The surface this binder covered, on an HD domain-containing protein from Paracholeplasma, combined a cluster of positive charges with a stretch of aromatic and aliphatic side chains. The binder was a helical miniprotein of 64 residues.

The target sequence was: MINQIETFLIRQFEDDSHRLKHIYGVRSVAVELAQIHHANVYEVEVASLLHDVMKNASYEAQLDMIKDPVVIDYFKDVPVAYHAAAGYYYAKDNLGITNPTILEAIFYHMWGKIDMSLETMIVCVSDFCEPNRIYPKAKEIYKLAKVDIELAFIEAIGSTIDYLRKHGVEPFKDQLKIYEYYTKKKGLV

The starting binder was: MKLTEKELKKMTREEVKEYLGKIWVQILYAAGKLDPSDLQDLFIKHYGDLTKDELIKQIIELLK

Here is the predicted structure of the unmutated complex.
């Protein structure tokens, strides 16, 4: 399975070494964090390798992979999310992946979901803090993630919300709901 | 609101960079290809070392 995924990624991203390095960076951190936090290493490795599999696909190719008009309509005002949804259907329909934790982590890797698996949370955090990220917050979150994965997730999604609002963009409703849920759960509000 | 070149030249380098960042995010995020983490990284890579005058040139070209 993993060898097939790596062969496909090399072909898919042969003209985008930056994206390929990012994907391998996410895998590296996700595996490390799964070992530290006693999550399923295989599940985070597969999900991290696949999380951006549809990232450089055209808008049309992403929608063709999703097919489901309910999902397409749900993300119409946040089209950056289509690559995650398309990745889910690629993993399920083209690779025959039935593992619900892997599929959840792919679909929800951008900002998580309420009551997500530990593996999904790890992939979310790893996507934010992998070593090829050059923005300074990434290193701060990486250090925190090794100690407290839930606080690292909260800080990562909070940082994304702050970035969007600073630049005049209102975050998608799910990002705000998930951030509020986890800050309350952690006792920060 | 679209600032003129004359108005941009009166600003500090950091103020010009912040203005470019706002335009960059609003245009490219709406395109759906780059998430906020990608946008932050590519902004640093493309513009992090530019002078104020170079940043102003980029703003003018981007709003063209």
């Amino acid at each position: 399975m993993i060898n097939q995924i790596e062969t496909f990624l090399i072909r898919q991203f042969e003209d985008d070494s930056h994206r390929l390095k990012h994907i391998y960076g996410v895998r590296s951190v996700a595996v490390e964090l799964a070992q530290i936090h006693h999550a399923n290493v295989y599940e985070v490795e597969v999900a991290s390798l696949l999380h951006d599999v549809m990232k450089n696909a055209s808008y049309e190719a992403q929608l063709d992979m999703i097919k489901d008009p309910v999902v397409i309509d749900y993300f119409k005002d946040v089209p950056v999310a289509y690559h995650a949804a398309a990745g889910y259907y690629y993993a399920k329909d083209n690779l025959g992946i039935t593992n619900p934790t892997i599929l959840e982590a792919i679909f929800y890797h951008m900002w998580g979901k309420i009551d997500m698996s530990l593996e999904t949370m790890i992939v979310c955090v790893s996507d934010f803090c992998e070593p090829n990220r050059i923005y300074p917050k990434a290193k701060e979150i990486y250090k925190l993630a090794k100690v407290d994965i839930e606080l690292a997730f909260i800080e990562a999604i909070g940082s994304t919300i702050d970035y969007l609002r600073k630049h005049g963009v209102e975050p998608f409703k799910d990002q705000l709901k998930i951030y509020e849920y986890y800050t309350k759960k952690k006792g920060l509000v | 609101m679209k600032l003129t070149e004359k108005e941009l030249k009166k600003m500090t380098r950091e103020e010009v960079k912040e203005y470019l960042g706002k335009i960059w995010v609003q245009i490219l995020y709406a395109a759906g290809k780059l998430d906020p983490s990608d946008l932050q990284d590519l902004f640093i890579k493309h513009y992090g070392d530019l002078t104020k005058d170079e940043l102003i040139k980029q703003i003018i070209e981007l709003l063209k």

Every structure and every effect on binding here was a computed judgment, with nothing measured.

At the start, the binder's second helix laid Val25 against target Tyr163 and His167, and Tyr29 against target Val80, Leu164 and Val169. From its third helix, Asp38 formed salt bridges with target Arg19, Lys55 and Arg133, while Asp41 hydrogen-bonded to the backbone of target Ile134 and Tyr135. Each step altered the best design so far, the parent.

We began in the third helix with Ser37→Pro, Asp38→Glu and Gln40→Ser, and predicted binding trailed the parent's. Pro37 reached target Phe128 and Arg133 but gave up serine's hydrogen bond to Tyr135. The longer Glu38 lost the salt bridge to target Arg133, while Ser40 kept glutamine's neighbours. The lost polar contacts may have outweighed the new packing.

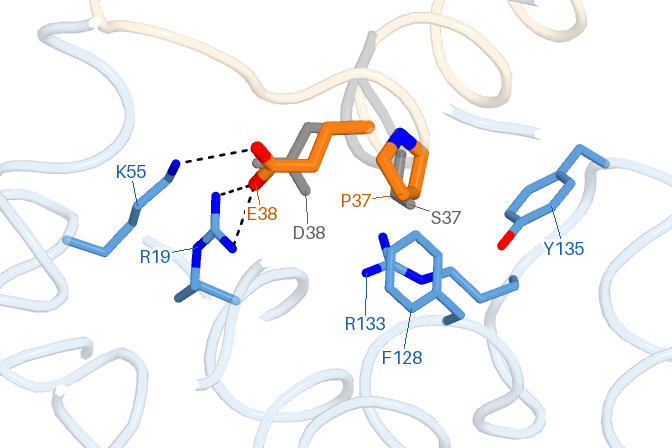
Ser37→Pro and Asp38→Glu are shown with old side chains gray, new ones orange, and target Arg19, Lys55, Phe128, Arg133 and Tyr135 blue. The close-ups each come from a single predicted structure, whose polar contacts are dashed; a bond that most other predictions lack is treated as absent in the text.

Asp38→Leu with Leu39→Ile was predicted to leave the binder far less able to bind, and no reliable placement emerged. Leu39 had rested on target Tyr163, but the likelier problem was taking Asp38's negative charge away from the target's basic cluster.

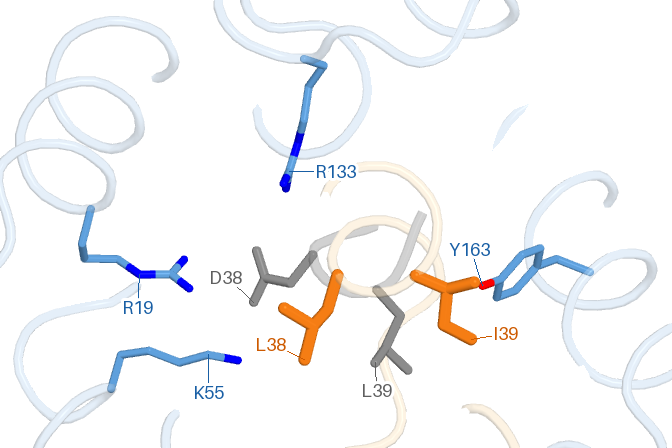
Asp38→Leu and Leu39→Ile are overlaid on the parent's pose, beside target Arg19, Lys55, Arg133 and Tyr163.

In the next step, Glu18→Tyr and Ser37→Trp sharply reduced modelled binding. Tyr18, in the second helix, gained contact with target Lys166 and His167, and Trp37 spread across target Phe128, Tyr135, Ser159 and Thr160. However, binder Gln26 and Asp41 lost hydrogen bonds to the target backbone, so the bulky rings may have displaced their neighbours.

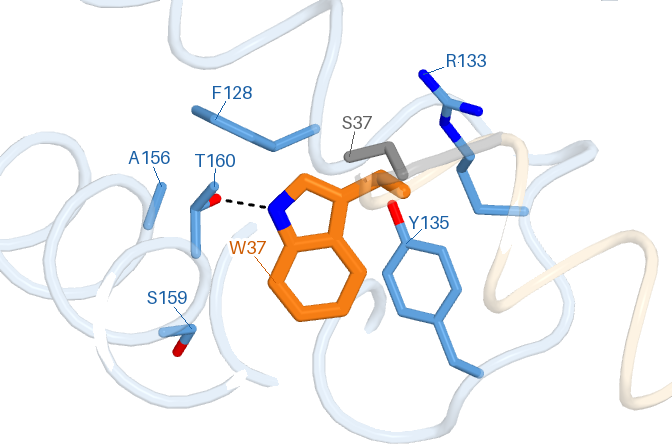
Ser37→Trp is shown among target Phe128, Tyr135, Ser159 and Thr160.

The variant with Ser37→Met alone, modelled on the target, was seemingly a stronger binder and became the parent. Serine had hydrogen-bonded to target Tyr135, whereas methionine packed against Asp127, Phe128, Arg133 and Tyr135. Its flexible, nonpolar chain probably filled this recess well enough to offset losing both that bond and the one from binder Asp41 to the target's Tyr135 backbone.

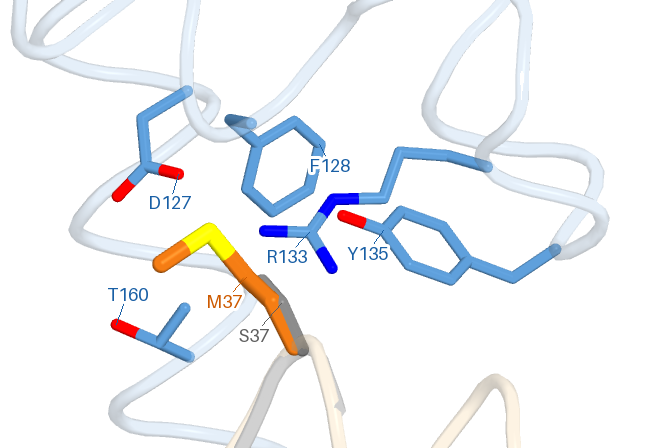
Ser37→Met is shown among target Asp127, Phe128, Arg133 and Tyr135.

With Lys33→Glu and Asp38→Gln, predicted binding fell far behind the parent's, and the complex could not be modelled with confidence. Binder Lys33, in the loop before the third helix, had only grazed target Lys55. Glutamine at 38 remained polar but could not form salt bridges, which suggested that polarity alone was insufficient there.

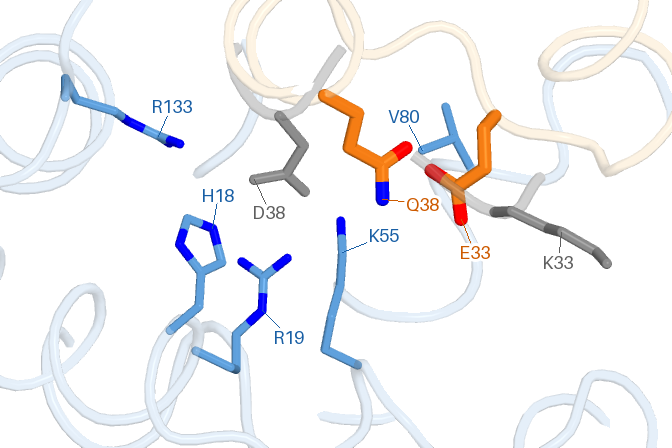
Lys33→Glu and Asp38→Gln are overlaid on the parent's pose, near target Arg19, Lys55 and Arg133.

Leu34→Ile, in the same loop, was expected to leave the binder less able to bind. Either side chain merely brushed target Val80, but binder Leu39 lost its packing on target Tyr163. Branching closer to the backbone may have shifted the loop and the adjoining helix.

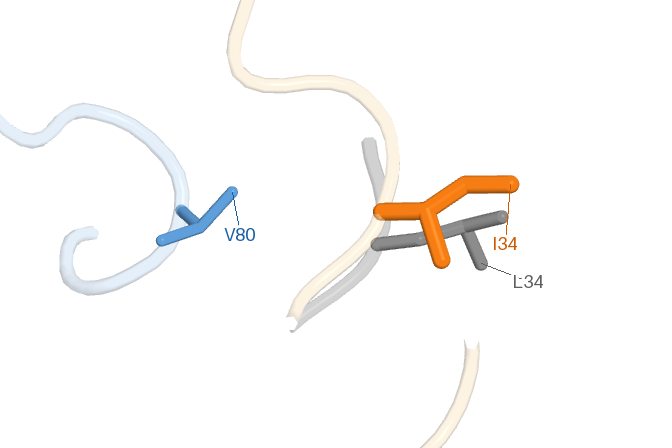
Leu34→Ile is shown beside target Val80.

Nearby, Gly32→Leu greatly reduced computed binding. Glycine had lightly touched target Pro79 and Val80, and leucine found no lasting partner. The contacts hardly explained so large a drop, though the loop may have needed a backbone shape that glycine adopts more easily.

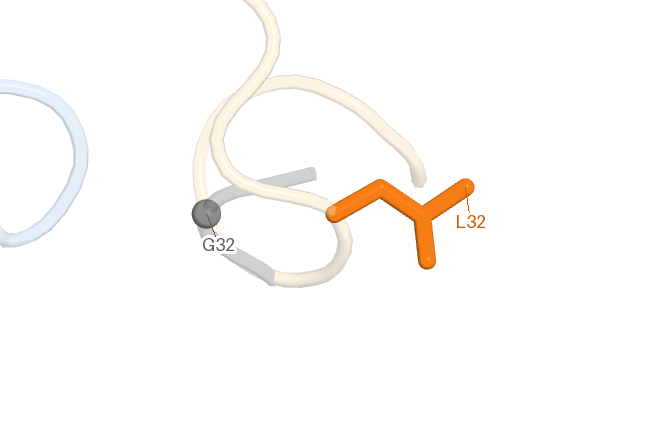
Gly32→Leu is shown with the parent overlaid on the variant's pose.

The variant combining Lys33→Leu, Pro36→Ser and Lys45→Glu appeared weaker in the modelled complex. Leu33 only skimmed the target, and Ser36 lost proline's contact with target Thr160. Further along the third helix, Glu45 gave up lysine's hydrogen bond to target His18 and most of its contact with Ile134. Any of these could have contributed.

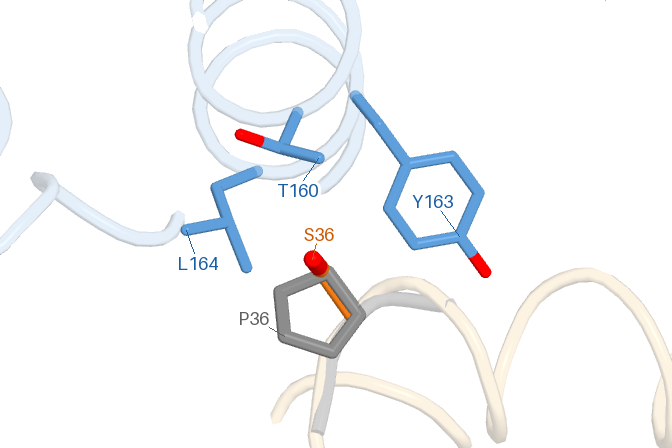
Pro36→Ser is shown against target Thr160, Tyr163 and Leu164.

For Asp35→Ser, Asp38→Leu and Lys45→Met together, predicted binding lagged far behind the parent's, with no dependable pose. Binder Asp35 had paired with target Lys55, and Lys45 had bonded to target His18. Removing both aspartates presumably left the target's basic cluster without a charged partner.

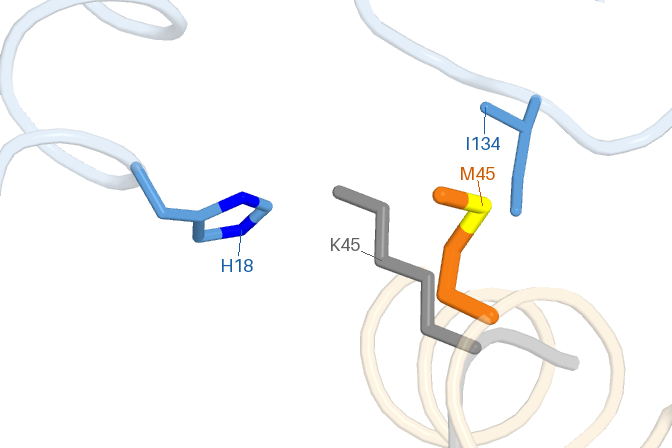
Lys45→Met is overlaid on the parent's pose, beside target His18 and Ile134.

Ala30→Gly, Leu34→Ile and Leu42→Ala were computed to leave the binder less able to bind. The smaller residues at 30 and 42 lost faint contacts with target Pro79 and His18, respectively. As with Ile34 alone, binder Leu39 came away from target Tyr163, and glycine may also have loosened the second helix.

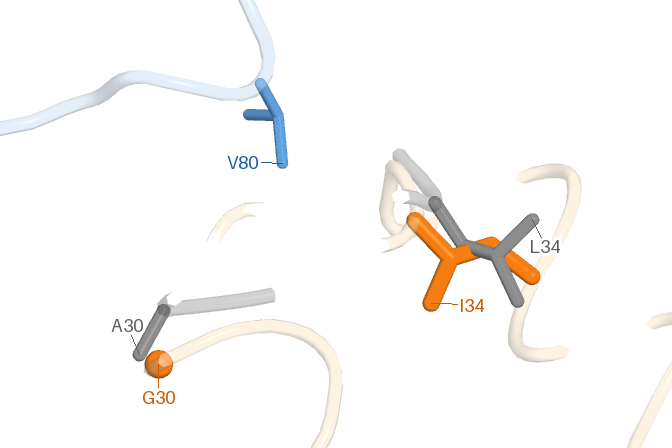
Leu34→Ile and Ala30→Gly are shown with target Val80.

Next, Trp24→Phe with Gln40→Ala boosted predicted binding, and both changes were carried forward. Position 24, in the second helix, had no stable target contact before or after. Ala40 kept the packing on target Tyr135 and Tyr163 and added a hydrogen bond from its own backbone to Tyr163. Binder Asp41 regained its bond to the backbone of target Tyr135, though it lost a salt bridge to Arg133. A small side chain may have let the helix settle closer, but neither change was tested alone.

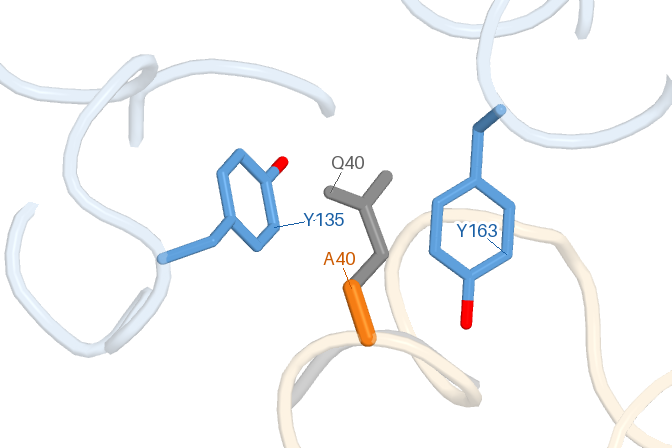
Gln40→Ala is shown beside target Tyr135 and Tyr163.

The Tyr29→Phe and Lys33→Met variant looked far weaker when modelled. Phe29 retained the packing on target Val80, Leu164 and Val169, while Met33 lost the hydrogen bond that lysine made in this parent to the backbone of target Ala57. That bond or the tyrosine hydroxyl may have mattered, but the step could not separate them.

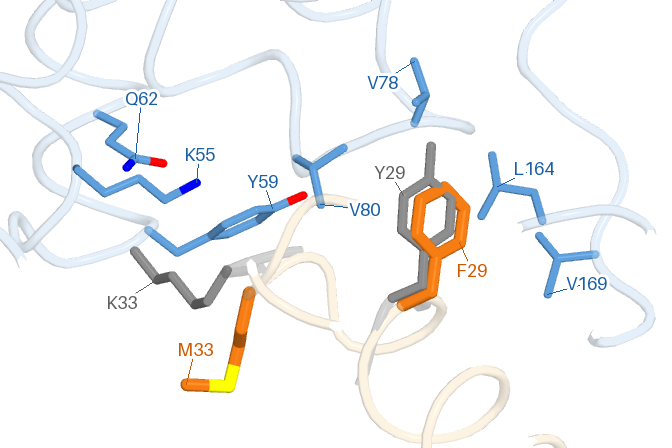
Tyr29→Phe and Lys33→Met are shown near target Lys55, Val80, Leu164 and Val169.

After Met37→Gln, Asp38→Glu and Asp41→Phe, computed binding fell well short of the parent's, a large loss. Gln37 stayed in the recess, but Glu38 again missed target Arg133. Phe41 could not accept aspartate's hydrogen bonds from the target backbone, and binder Ile44 lost contact with target Ile134. The hold on that target loop had apparently loosened.

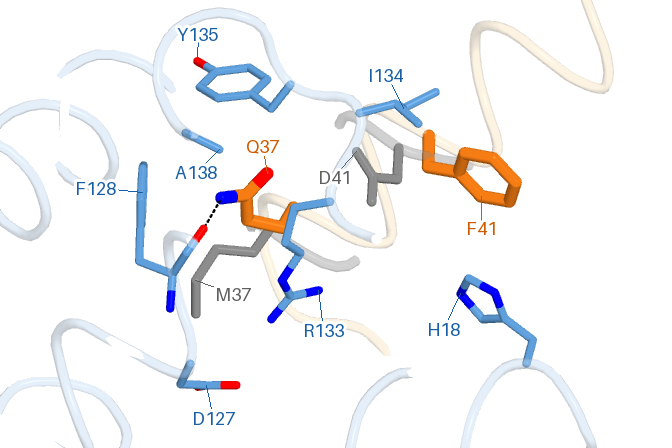
Met37→Gln and Asp41→Phe are shown with target Phe128, Arg133, Ile134 and Tyr135.

Leu34→Tyr was predicted to leave the binder about as able to bind, so the parent stayed. Like leucine, the ring only brushed target Val80. Binder Lys33 lost its bond to target Ala57 at no evident cost, suggesting that this bond was dispensable.

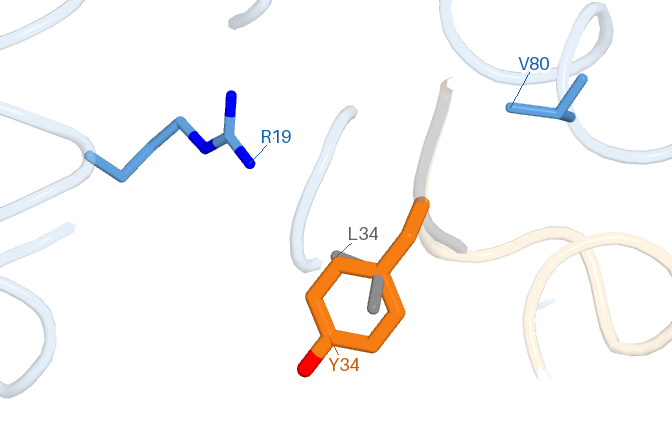
Leu34→Tyr is shown near target Arg19 and Val80.

Thr12→Asn did not appreciably alter modelled binding and was not kept. It exchanged small polar residues in a loop where neither made steady contact with the target.

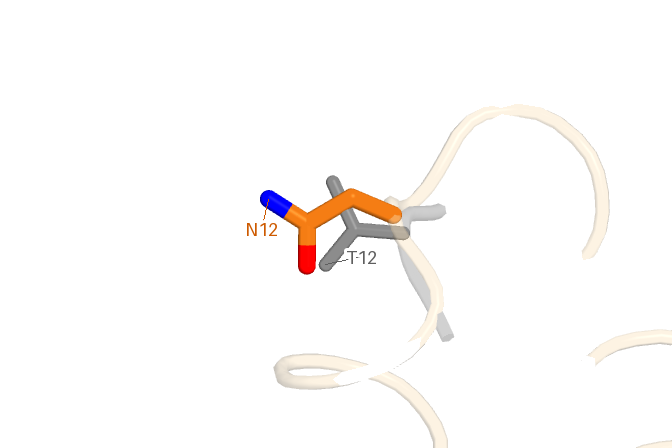
Thr12→Asn is shown with no target residue close enough to draw.

The variant with Val25→Pro, Met37→Phe and Ala40→Gly was modelled as a far weaker binder, without a trustworthy pose. Each original residue had packed against target Tyr135, Tyr163 or both. Proline and glycine may have destabilized their helices, and the rigid phenylalanine may have fitted the recess poorly.

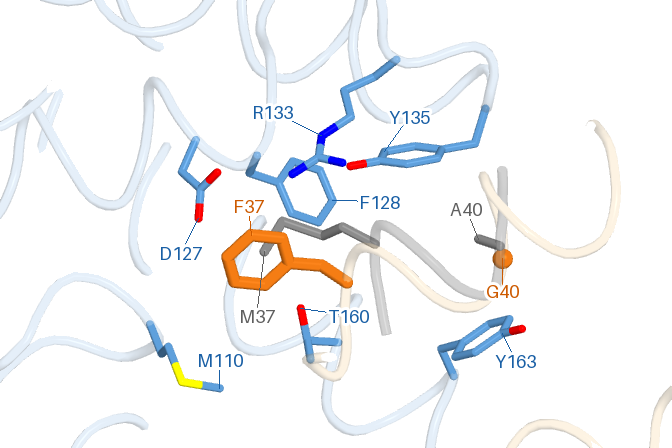
Met37→Phe and Ala40→Gly are shown with target Phe128, Arg133, Tyr135 and Tyr163.

With Lys22→Met and Tyr29→Gln, expected binding trailed the parent's by a wide margin. Met22 still lay on target His167, as lysine had, but Gln29 kept only target Val169, losing Val80 and Leu164. That hydrophobic patch probably suited a broad ring better than a polar amide.

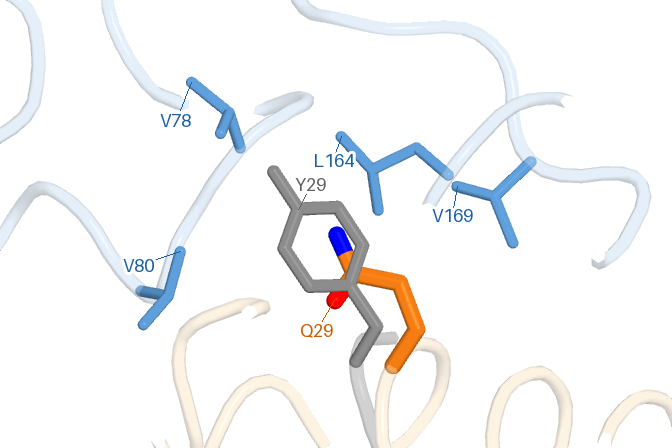
Tyr29→Gln is shown with target Val78, Val80, Leu164 and Val169.

Ala31→Lys, Pro36→Ala and Leu42→Ile were predicted to leave the binder better able to bind, and all were kept. Positions 31 and 42 had no persistent target contact in either form. Ala36 held on to target Thr160 and Leu164, but both it and binder Leu39 lost packing on target Tyr163. The contacts did not explain the gain.

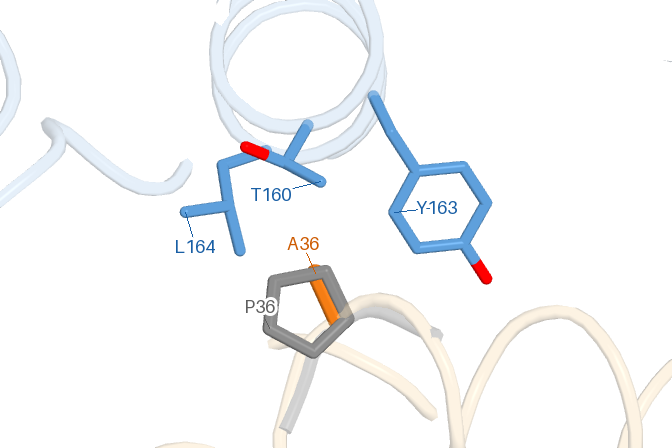
Pro36→Ala is shown against target Thr160, Tyr163 and Leu164.

That design was the best overall, carrying Trp24→Phe, Ala31→Lys, Pro36→Ala, Ser37→Met, Gln40→Ala and Leu42→Ile. Its interface was modelled with confidence, and its predicted binding far exceeded that of the start.

Its sequence was: MKLTEKELKKMTREEVKEYLGKIFVQILYAKGKLDAMDLADIFIKHYGDLTKDELIKQIIELLK

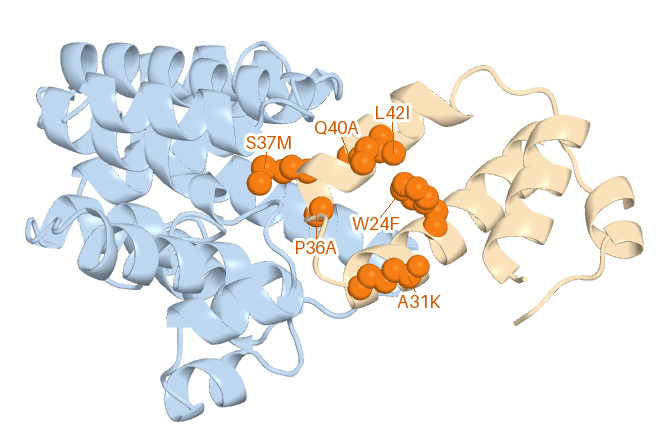
The final complex is shown with the target pale blue, the binder pale orange, and side chains that differ from the start as orange spheres.

So what did this target want from a binder? The predictions favored aspartate at binder position 38, facing target Arg19, Lys55 and Arg133, supported by Asp35 and by Asp41 on the backbone of the target's Ile134 and Tyr135. They favored flexible, nonpolar methionine at 37, the only gain traced to a single change. The best design also placed small alanines at 36 and 40, Val25 against target Tyr163 and His167, and Tyr29 on the patch formed by target Val80, Leu164 and Val169.

The predictions disfavored leucine in place of binder Gly32 and isoleucine at 34, although both positions lay at the fringe of the interface. On the less direct evidence of combined changes, they also argued against neutralizing or lengthening binder Asp38, putting aromatic rings at 37 or 41, replacing Tyr29, and introducing proline or glycine into the contacting helices.